The nanobody covered a surface of Dictyostelium discoideum GTPase activating protein homolog 4 (mgp4) made up of a proline-containing loop and neighbouring helices, which carried both charged and hydrophobic side chains.

Target sequence: IPIEEIMFKQKSKFPNLDIPYILVLLVNLIKKLDNGMGMKTEGIFRIPGHTSEVNALKKLINEQGEYQFPPDLYSIHPIASLLKLWLREMPQPLIPNYVYDKSLECQSIEEFIVFFKFLPASNQKIITYLAGFLNELVQPDNVVTSKMNLDNVAMVFAPSFLRCDSQDMILANVDREKTLVKLIIEGYLKLS

Starting nanobody: EVQLVESGGGLVQPGGSLRLSCAASGFTFSDFAMGWFRQAPGQEREFVALISWSGGSTDYSDSAKGRFTISRDNAKNTVYLQMNSLKPEDTGVYFCAASRDYYTEGDFYDYWGQGTQVTVSS

A model of the two together, with the target as the first chain:
Amino acid sequence: IPIEEIMFKQKSKFPNLDIPYILVLLVNLIKKLDNGMGMKTEGIFRIPGHTSEVNALKKLINEQGEYQFPPDLYSIHPIASLLKLWLREMPQPLIPNYVYDKSLECQSIEEFIVFFKFLPASNQKIITYLAGFLNELVQPDNVVTSKMNLDNVAMVFAPSFLRCDSQDMILANVDREKTLVKLIIEGYLKLS
Amino acid sequence: EVQLVESGGGLVQPGGSLRLSCAASGFTFSDFAMGWFRQAPGQEREFVALISWSGGSTDYSDSAKGRFTISRDNAKNTVYLQMNSLKPEDTGVYFCAASRDYYTEGDFYDYWGQGTQVTVSS
């Protein structure tokens, strides 16, 4: 469902939250699981959760909401996979298709900001939130154990930020999409 | 130029085996998860099997589990589907597909081969 509909439906329960609650829930779970060491999990966001576990998590959240997560034995990998999948399943990508080509031309975060400020407010807030989380994820203290540096994270998250509409251009744009996501992660403080 | 070229399809009797291959070129194969999908006449395309970038993770549809094995050889840029104990309901066109992330949903795959026909009939 569209971001605007999600934000409308959640307003009564979370009136002060300006991004979809599921993103906050999944990010917080990643940070808190394994005695606070979730972001240090080797291969996080690269090693996939088993699809049956990801689908079971998705179903549970859809049926029970934020209060009925099984507390005990979810591994990090299904949660990380669901975060990426949820973003991928949105009707429109976080970086809307009408700025796709322009965004790939950016060589700096300042060039990205030129059009970022005109995106829908929800898109801006979600991109900023995710960029902050991903910036924390790629700090050296986490990377030494997780083995997931900035380059690795940007590669696996690119499909969650962008969607190429042209099959002929997908491969040609892979490195450019990764480069844009790296710029966003490194420059996230300038987005706000 | 990106290419995914399937081979190994054909006519086989029930209970038989086939090994499908999909040769990839024109992109960095190890950056992509690979999937096999099939489409029977008059039906929608359905997920069969999926393998992660390194080959370390696999997933199967319920109908394929236990009978089919997906594998990949990143040095040869090739993904395989070993199909054993074939049944008439396995008949269809089998497609190789590539995605930058690990998905069972076919709409999320970016590159598709032309398909290879598998027919299971006596």
């Amino acid at each position: 469902i569209p971001i605007e509909e999600i934000m409308f439906k959640q307003k009564s329960k979370f009136p002060n939250l300006d991004i979809p609650y599921i993103l906050v829930l999944l990010v917080n779970l990643i940070k808190k699981l394994d005695n606070g060491m979730g972001m240090k999990t080797e291969g996080i966001f690269r090693i996939p959760g088993h699809t049956s576990e990801v689908n079971a998590l998705k179903k549970l959240i859809n049926e029970q909401g934020e209060y009925q997560f099984p507390p005990d034995l979810y591994s990090i990998h299904p949660i990380a996979s669901l975060l990426k999948l949820w973003l991928r399943e949105m009707p429109q990508p976080l970086i809307p298709n009408y700025v796709y080509d322009k965004s790939l031309e950016c060589q700096s975060i300042e060039e990205f900001i030129v059009f970022f400020k005109f995106l829908p407010a929800s898109n801006q807030k979600i991109i900023t939130y995710l960029a902050g989380f991903l910036n924390e994820l790629v700090q050296p203290d986490n990377v030494v154990t997780s083995k997931m540096n900035l380059d690795n994270v940007a590669m696996v998250f690119a499909p969650s930020f962008l969607r190429c509409d042209s099959q002929d251009m997908i491969l040609a744009n892979v490195d450019r999409e990764k480069t844009l996501v790296k710029l966003i992660i490194e420059g996230y403080l300038k987005l706000s | 130029e990106v290419q995914l070229v399937e081979s190994g399809g054909g006519l086989v009797q029930p209970g038989g085996s086939l090994r499908l291959s999909c040769a990839a070129s024109g992109f960095t194969f190890s950056d992509f998860a690979m999937g096999w999908f099939r489409q029977a006449p008059g039906q929608e395309r359905e997920f069969v099997a999926l393998i992660s970038w390194s080959g370390g993770s696999t997933d199967y549809s319920d109908s394929a589990k236990g009978r089919f094995t997906i594998s990949r050889d990143n040095a040869k840029n090739t993904v395989y589907l070993q199909m054993n104990s074939l049944k008439p309901e396995d008949t269809g066109v089998y497609f190789c597909a590539a995605s930058r992330d690990y998905y069972t949903e076919g709409d999320f795959y970016d590159y598709w081969g032309q398909g290879t026909q598998v027919t299971v009939s006596s």

All structures and effects here were computed rather than measured, with each effect resting on a prediction model's assessment of the interface. Numbering is sequential along each chain and follows no antibody scheme.

## Variant 1: two added hydroxyls

Phe32→Tyr in CDR1 and Phe108→Tyr in CDR3 were together predicted to stabilize the complex. Tyr108 kept the packing against target Arg88 and Glu89, a charged patch that could plausibly suit a hydroxyl. Tyr32 only grazed target Leu171 and Val174, whereas Phe32 had rested against Leu171. Neither mutation could be credited alone, and both entered the working design.

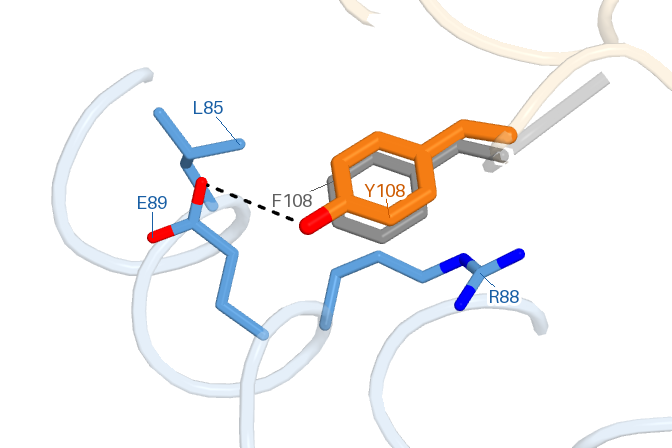
Phe108→Tyr, with the old side chain gray, the new one orange, and target Leu85, Arg88 and Glu89 blue. Each close-up shows one of several predicted models, with close polar atoms joined by dashes; the text goes by what most predictions agree on, which may be fewer bonds.

## Variant 2: positions 50 and 54

Pairing Leu50→Tyr with Ser54→Asp in CDR2 was predicted to destabilize the complex greatly. Neither original residue had a consistent target contact, and Asp54 gained none. Tyr50 reached target Pro48 while binder Ser52 lost it, which suggested crowding. The pair was dropped.

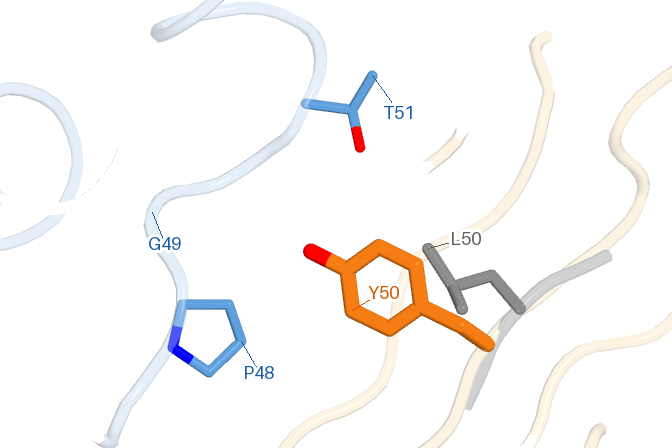
Leu50→Tyr beside target Pro48, Gly49 and Thr51.

## Variant 3: phenylalanine at 50

Leu50→Phe alone was predicted to destabilize the complex and was discarded. The new ring met target Pro48, but binder Ser52 lost that contact and binder Asp59 stopped packing against target Thr51. The ring may have fitted poorly among these neighbours.

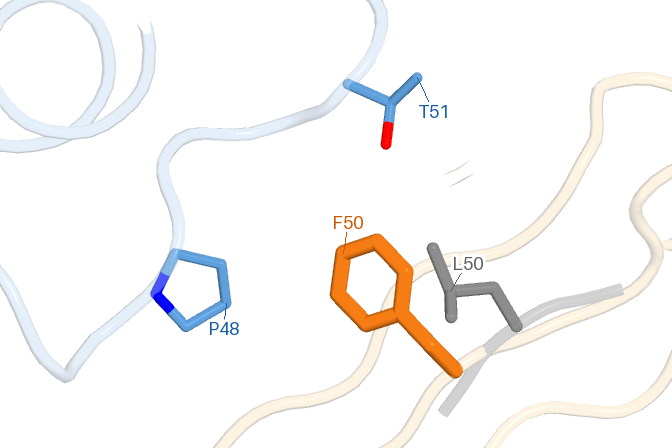
Leu50→Phe near target Pro48 and Thr51.

## Variant 4: aspartate at 54

By itself, Ser54→Asp gave a slight predicted stabilization and joined the working design. Neither side chain touched the target consistently, so the contacts did not explain the gain. The result did point to Tyr50 as the likely liability in variant 2.

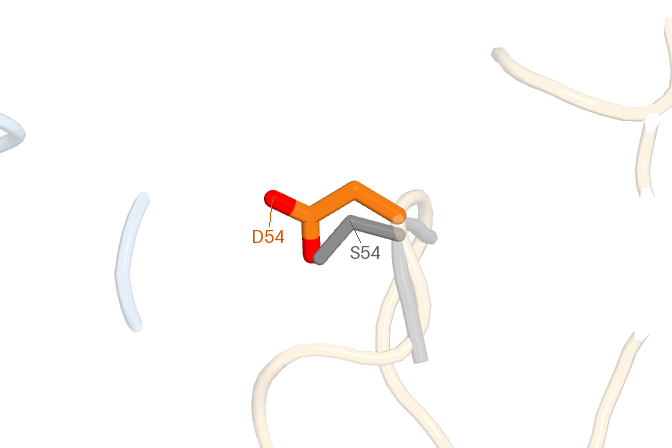
Ser54→Asp, with no target residue close enough to draw.

## Variant 5: positions 52, 55 and 108

Ser52→Thr and Gly55→Ser in CDR2, with Tyr108→Phe, were predicted to destabilize the complex and were not kept. Thr52 stayed against target Pro48, and position 55 remained without a regular partner. Phe108 added packing against target Leu85 but lacked the hydrogen bond that Tyr108 had by then formed with Glu89, one possible cost.

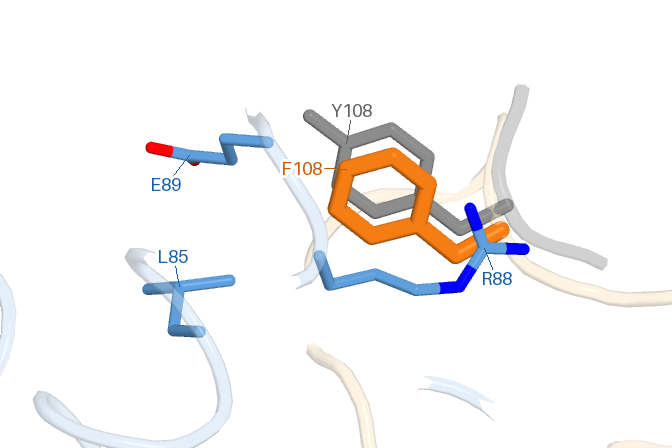
Tyr108→Phe beside target Leu85, Arg88 and Glu89.

## Variant 6: four CDR3 positions

Arg100→Tyr, Asp101→Phe, Tyr102→Leu and Asp110→Leu brought a large predicted destabilization and were rejected. Arg100 and Asp101 had formed salt bridges with target Glu177 and Lys84, respectively. Tyr102 had lain against target Pro48 and Thr51, and Asp110 against Ile170. The mutant could not be placed reliably, so its contacts were unknown, but losing both charge pairs was a plausible cause.

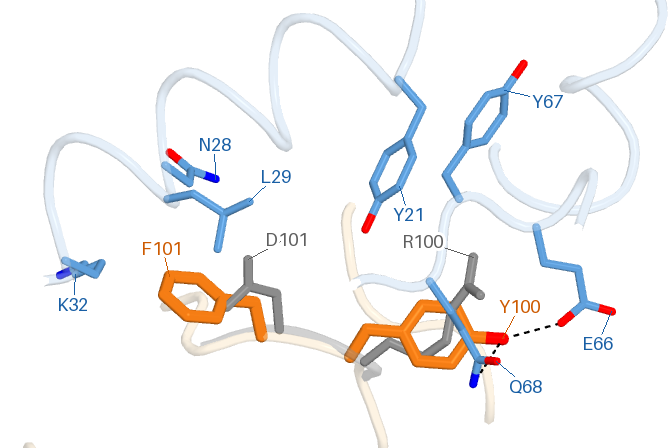
Arg100→Tyr and Asp101→Phe, with the old binder laid onto the new pose near target residues including Tyr21, Lys32 and Glu66.

## Variant 7: position 50 and the end of CDR3

Leu50→Glu, Tyr108→Trp, Asp110→Ser and Tyr111→Ile were predicted to destabilize the complex severely and were dropped. Tyr108 had hydrogen-bonded to target Glu89 and Tyr111 to the backbone of Leu171, while Asp110 and Tyr111 had covered target Ile170. Leu50 had only brushed target Thr51. No dependable pose emerged, and no single mutation could be blamed.

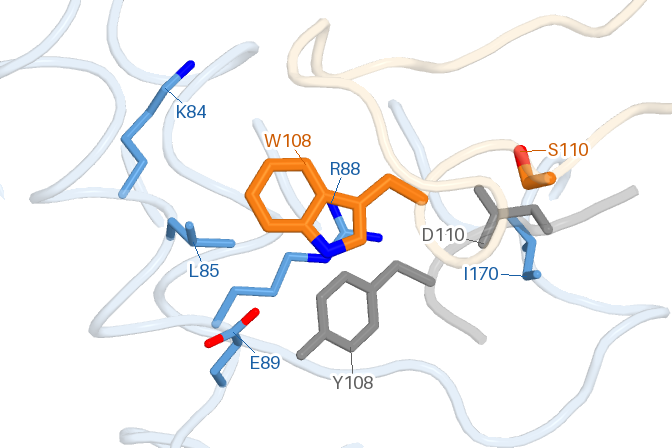
Tyr108→Trp and Asp110→Ser with target Lys84, Leu85, Arg88, Glu89 and Ile170.

## Variant 8: CDR2 and position 108

Leu50→Phe, Ser52→Thr, Gly55→Ser, Ser57→Glu and Tyr108→Phe were predicted to stabilize the complex slightly, and all five entered the working design. Phe50 and Thr52 both met target Pro48, and Glu57 reached Ile47 as well as Pro48. Ser55 had no consistent contact. Position 108 lost its hydrogen bond, while binder Tyr102 gained one to target Ser81.

Four of these mutations had fared poorly in variants 3 and 5. The longer Glu57 may have compensated, or Phe50 may have fitted better beside Thr52.

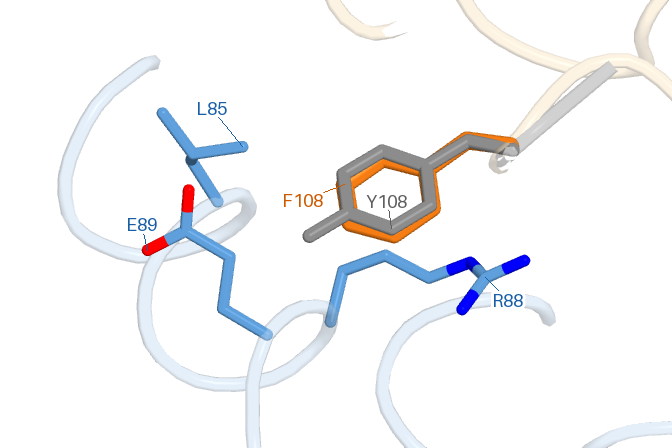
Tyr108→Phe with target Leu85, Arg88 and Glu89.

## Variant 9: two serines

Ala33→Ser in CDR1 and Glu57→Ser left predicted stability about the same and were not adopted. Position 33 stayed out of regular contact. Ser57 kept target Pro48 but lost Ile47, while binder Asp54 gained a salt bridge with target Arg46. Glu57 therefore did not appear essential.

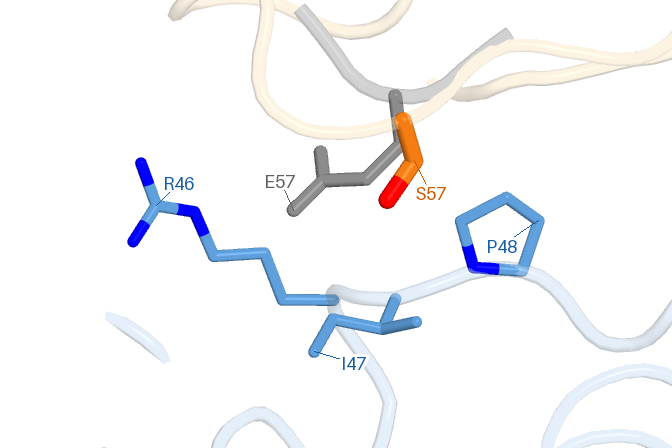
Glu57→Ser beside target Arg46, Ile47 and Pro48.

## Variant 10: proline in CDR3

Glu105→Pro probably destabilized the predicted complex and was left out. Neither residue contacted the target consistently, yet the pose shifted. Proline restricts the backbone and may have altered the shape of the loop.

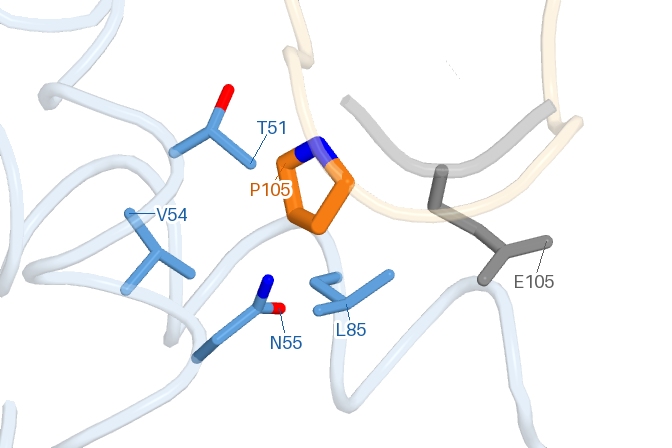
Glu105→Pro, with the old binder laid onto the new pose near target Thr51, Val54, Asn55 and Leu85.

## Variant 11: positions 57 and 103

Glu57→Ser with Tyr103→Trp was predicted to destabilize the complex, so neither was kept. Ser57 again lost target Ile47. In CDR3, Trp103 touched target Lys84 and Leu85 in addition to the original Arg88. Since Ser57 had been tolerated in variant 9, the larger ring was the likelier problem despite its extra contacts.

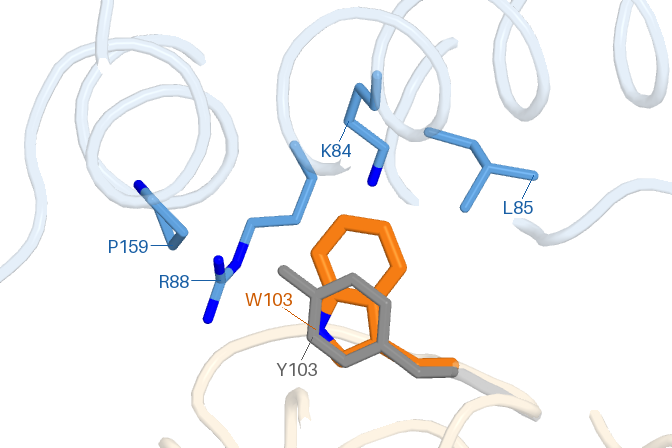
Tyr103→Trp among target Lys84, Leu85, Arg88 and Pro159.

## Variant 12: tryptophan at 26

Gly26→Trp in CDR1 left predicted stability essentially unchanged and was not retained. Trp26 rested against target Leu171, which glycine had only skimmed, but binder Phe27 lost its contact there. One ring seemed to have replaced another.

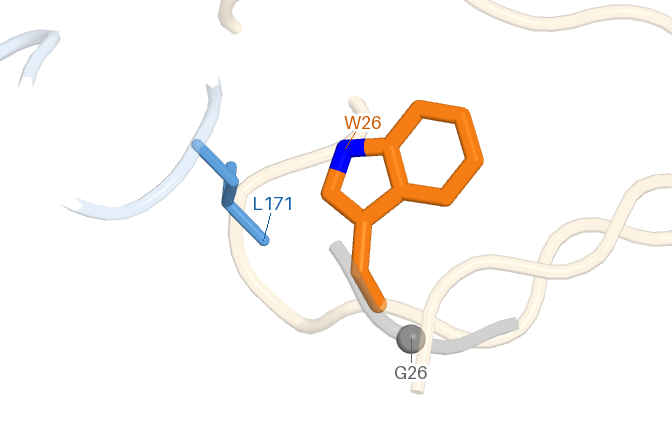
Gly26→Trp beside target Leu171.

## Variant 13: tryptophan at 50

Phe50→Trp was predicted to destabilize the complex greatly and was rejected. Trp50 kept the packing against target Pro48 and added a hydrogen bond to Thr51, so the contacts did not explain the loss. Together with the Tyr50 result, this suggested little room for anything larger than phenylalanine.

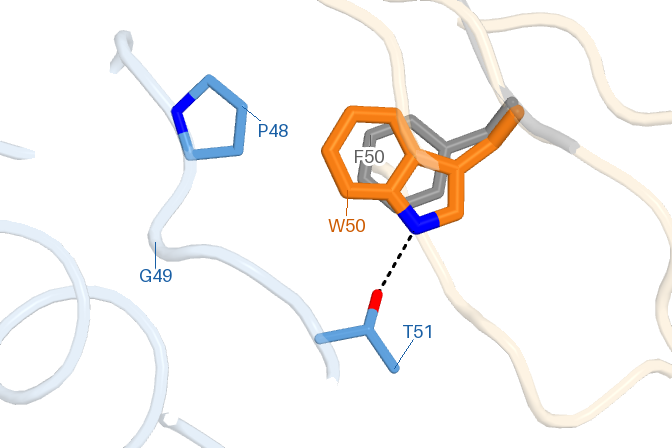
Phe50→Trp near target Pro48, Gly49 and Thr51.

## Variant 14: positions 32 and 99

Tyr32→Trp and Ser99→Ala were predicted to stabilize the complex and joined the working design. Both rings lay against target Leu171, but the broader indole may have covered this hydrophobic side chain better. Position 99 in CDR3 had no consistent target contact before or after, so any effect there was presumably indirect. Their contributions were not separated.

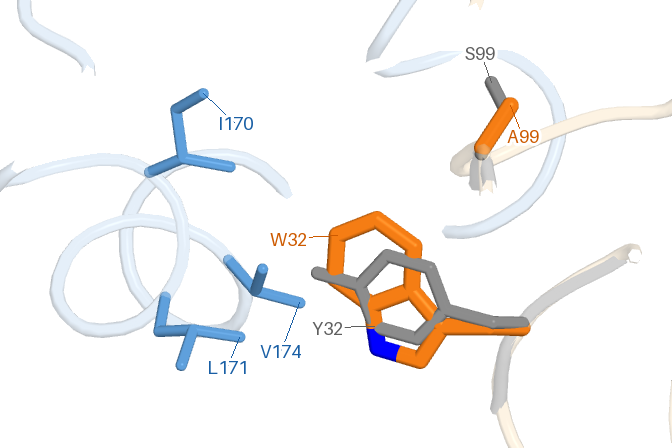
Tyr32→Trp and Ser99→Ala with target Ile170, Leu171 and Val174.

## Variant 15: positions 32, 99 and 104

Trp32→Tyr, Ala99→Ser and Thr104→Met produced a large predicted destabilization and were discarded. Tyr32 still met target Leu171, and Ser99 had no partner. Met104 extended beyond target Thr51 to Val54 and Asn55. The loss seemed greater than undoing variant 14 would explain, hinting that the long side chain was a poor fit.

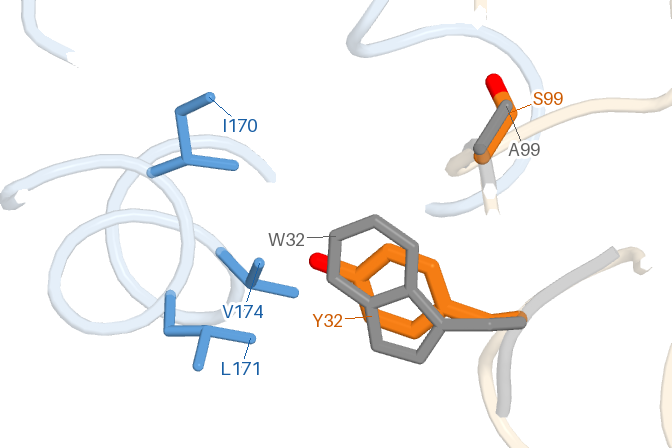
Trp32→Tyr and Ala99→Ser near target Ile170, Leu171 and Val174.

## Variant 16: positions 32, 55 and 99

Trp32→Tyr, Ser55→Tyr and Ala99→Ser were predicted to destabilize the complex strongly and were dropped. Tyr32 made only glancing contact with target Leu171 and Val174. Ser55 had hydrogen-bonded to target Arg46 in the working design, whereas Tyr55 merely leaned against it. That exchange may have added to the cost of the two reversions.

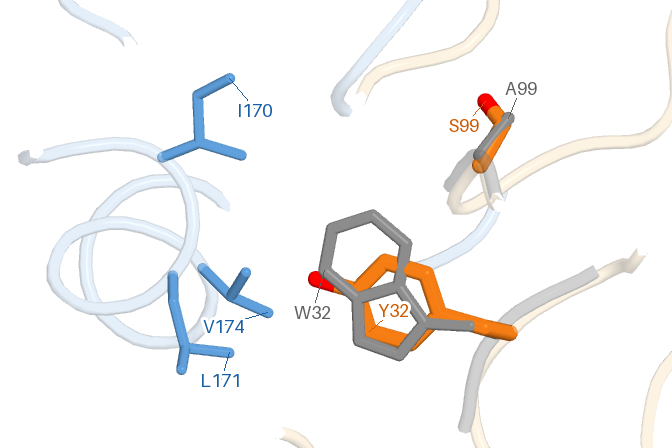
Trp32→Tyr and Ala99→Ser beside target Ile170, Leu171 and Val174.

## Variant 17: phenylalanine at 32, serine at 99

Trp32→Phe with Ala99→Ser was predicted to destabilize the complex and was not kept. The smaller ring still touched target Leu171, and Ser99 remained out of regular contact. This supported the Trp32 and Ala99 pair without showing which mattered more.

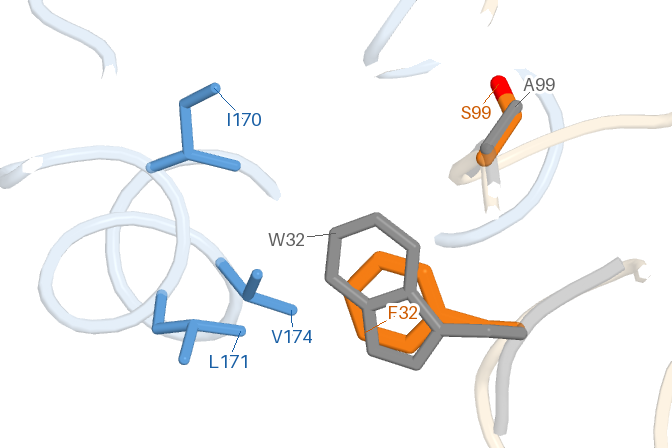
Trp32→Phe and Ala99→Ser with target Ile170, Leu171 and Val174.

## The final design

Variant 14 was the best overall, with a confidently modelled interface and a complex predicted to be far more stable than the starting one. Its net mutations were Phe32→Trp, Leu50→Phe, Ser52→Thr, Ser54→Asp, Gly55→Ser, Ser57→Glu and Ser99→Ala.

Final sequence: EVQLVESGGGLVQPGGSLRLSCAASGFTFSDWAMGWFRQAPGQEREFVAFITWDSGETDYSDSAKGRFTISRDNAKNTVYLQMNSLKPEDTGVYFCAAARDYYTEGDFYDYWGQGTQVTVSS

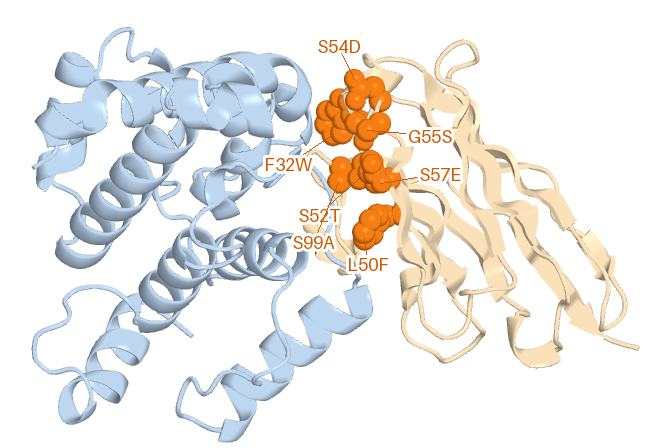
The final complex, with the target pale blue, the binder pale orange and the side chains that differ from the start as orange spheres.

## What the predictions favored

Around target Ile170 and Leu171, the predictions favored aromatic cover from binder Phe27, Tyr111 and Trp32, the last paired with Ala99. At the target loop from Arg46 to Pro48, they favored Phe50 only together with other changes, including Thr52, and appeared to prefer a small polar residue at 55. In CDR3, they favored keeping Arg100 and Asp101 opposite target Glu177 and Lys84, Tyr102 against Pro48, and Tyr103 plus phenylalanine or tyrosine at 108 against Arg88.

The changes to avoid were wholesale replacement of the CDR3 contact residues, rings larger than phenylalanine at 50, and probably proline at 105 or extra bulk at 55, 103 and 104. Larger side chains often touched more of this target without improving predicted stability.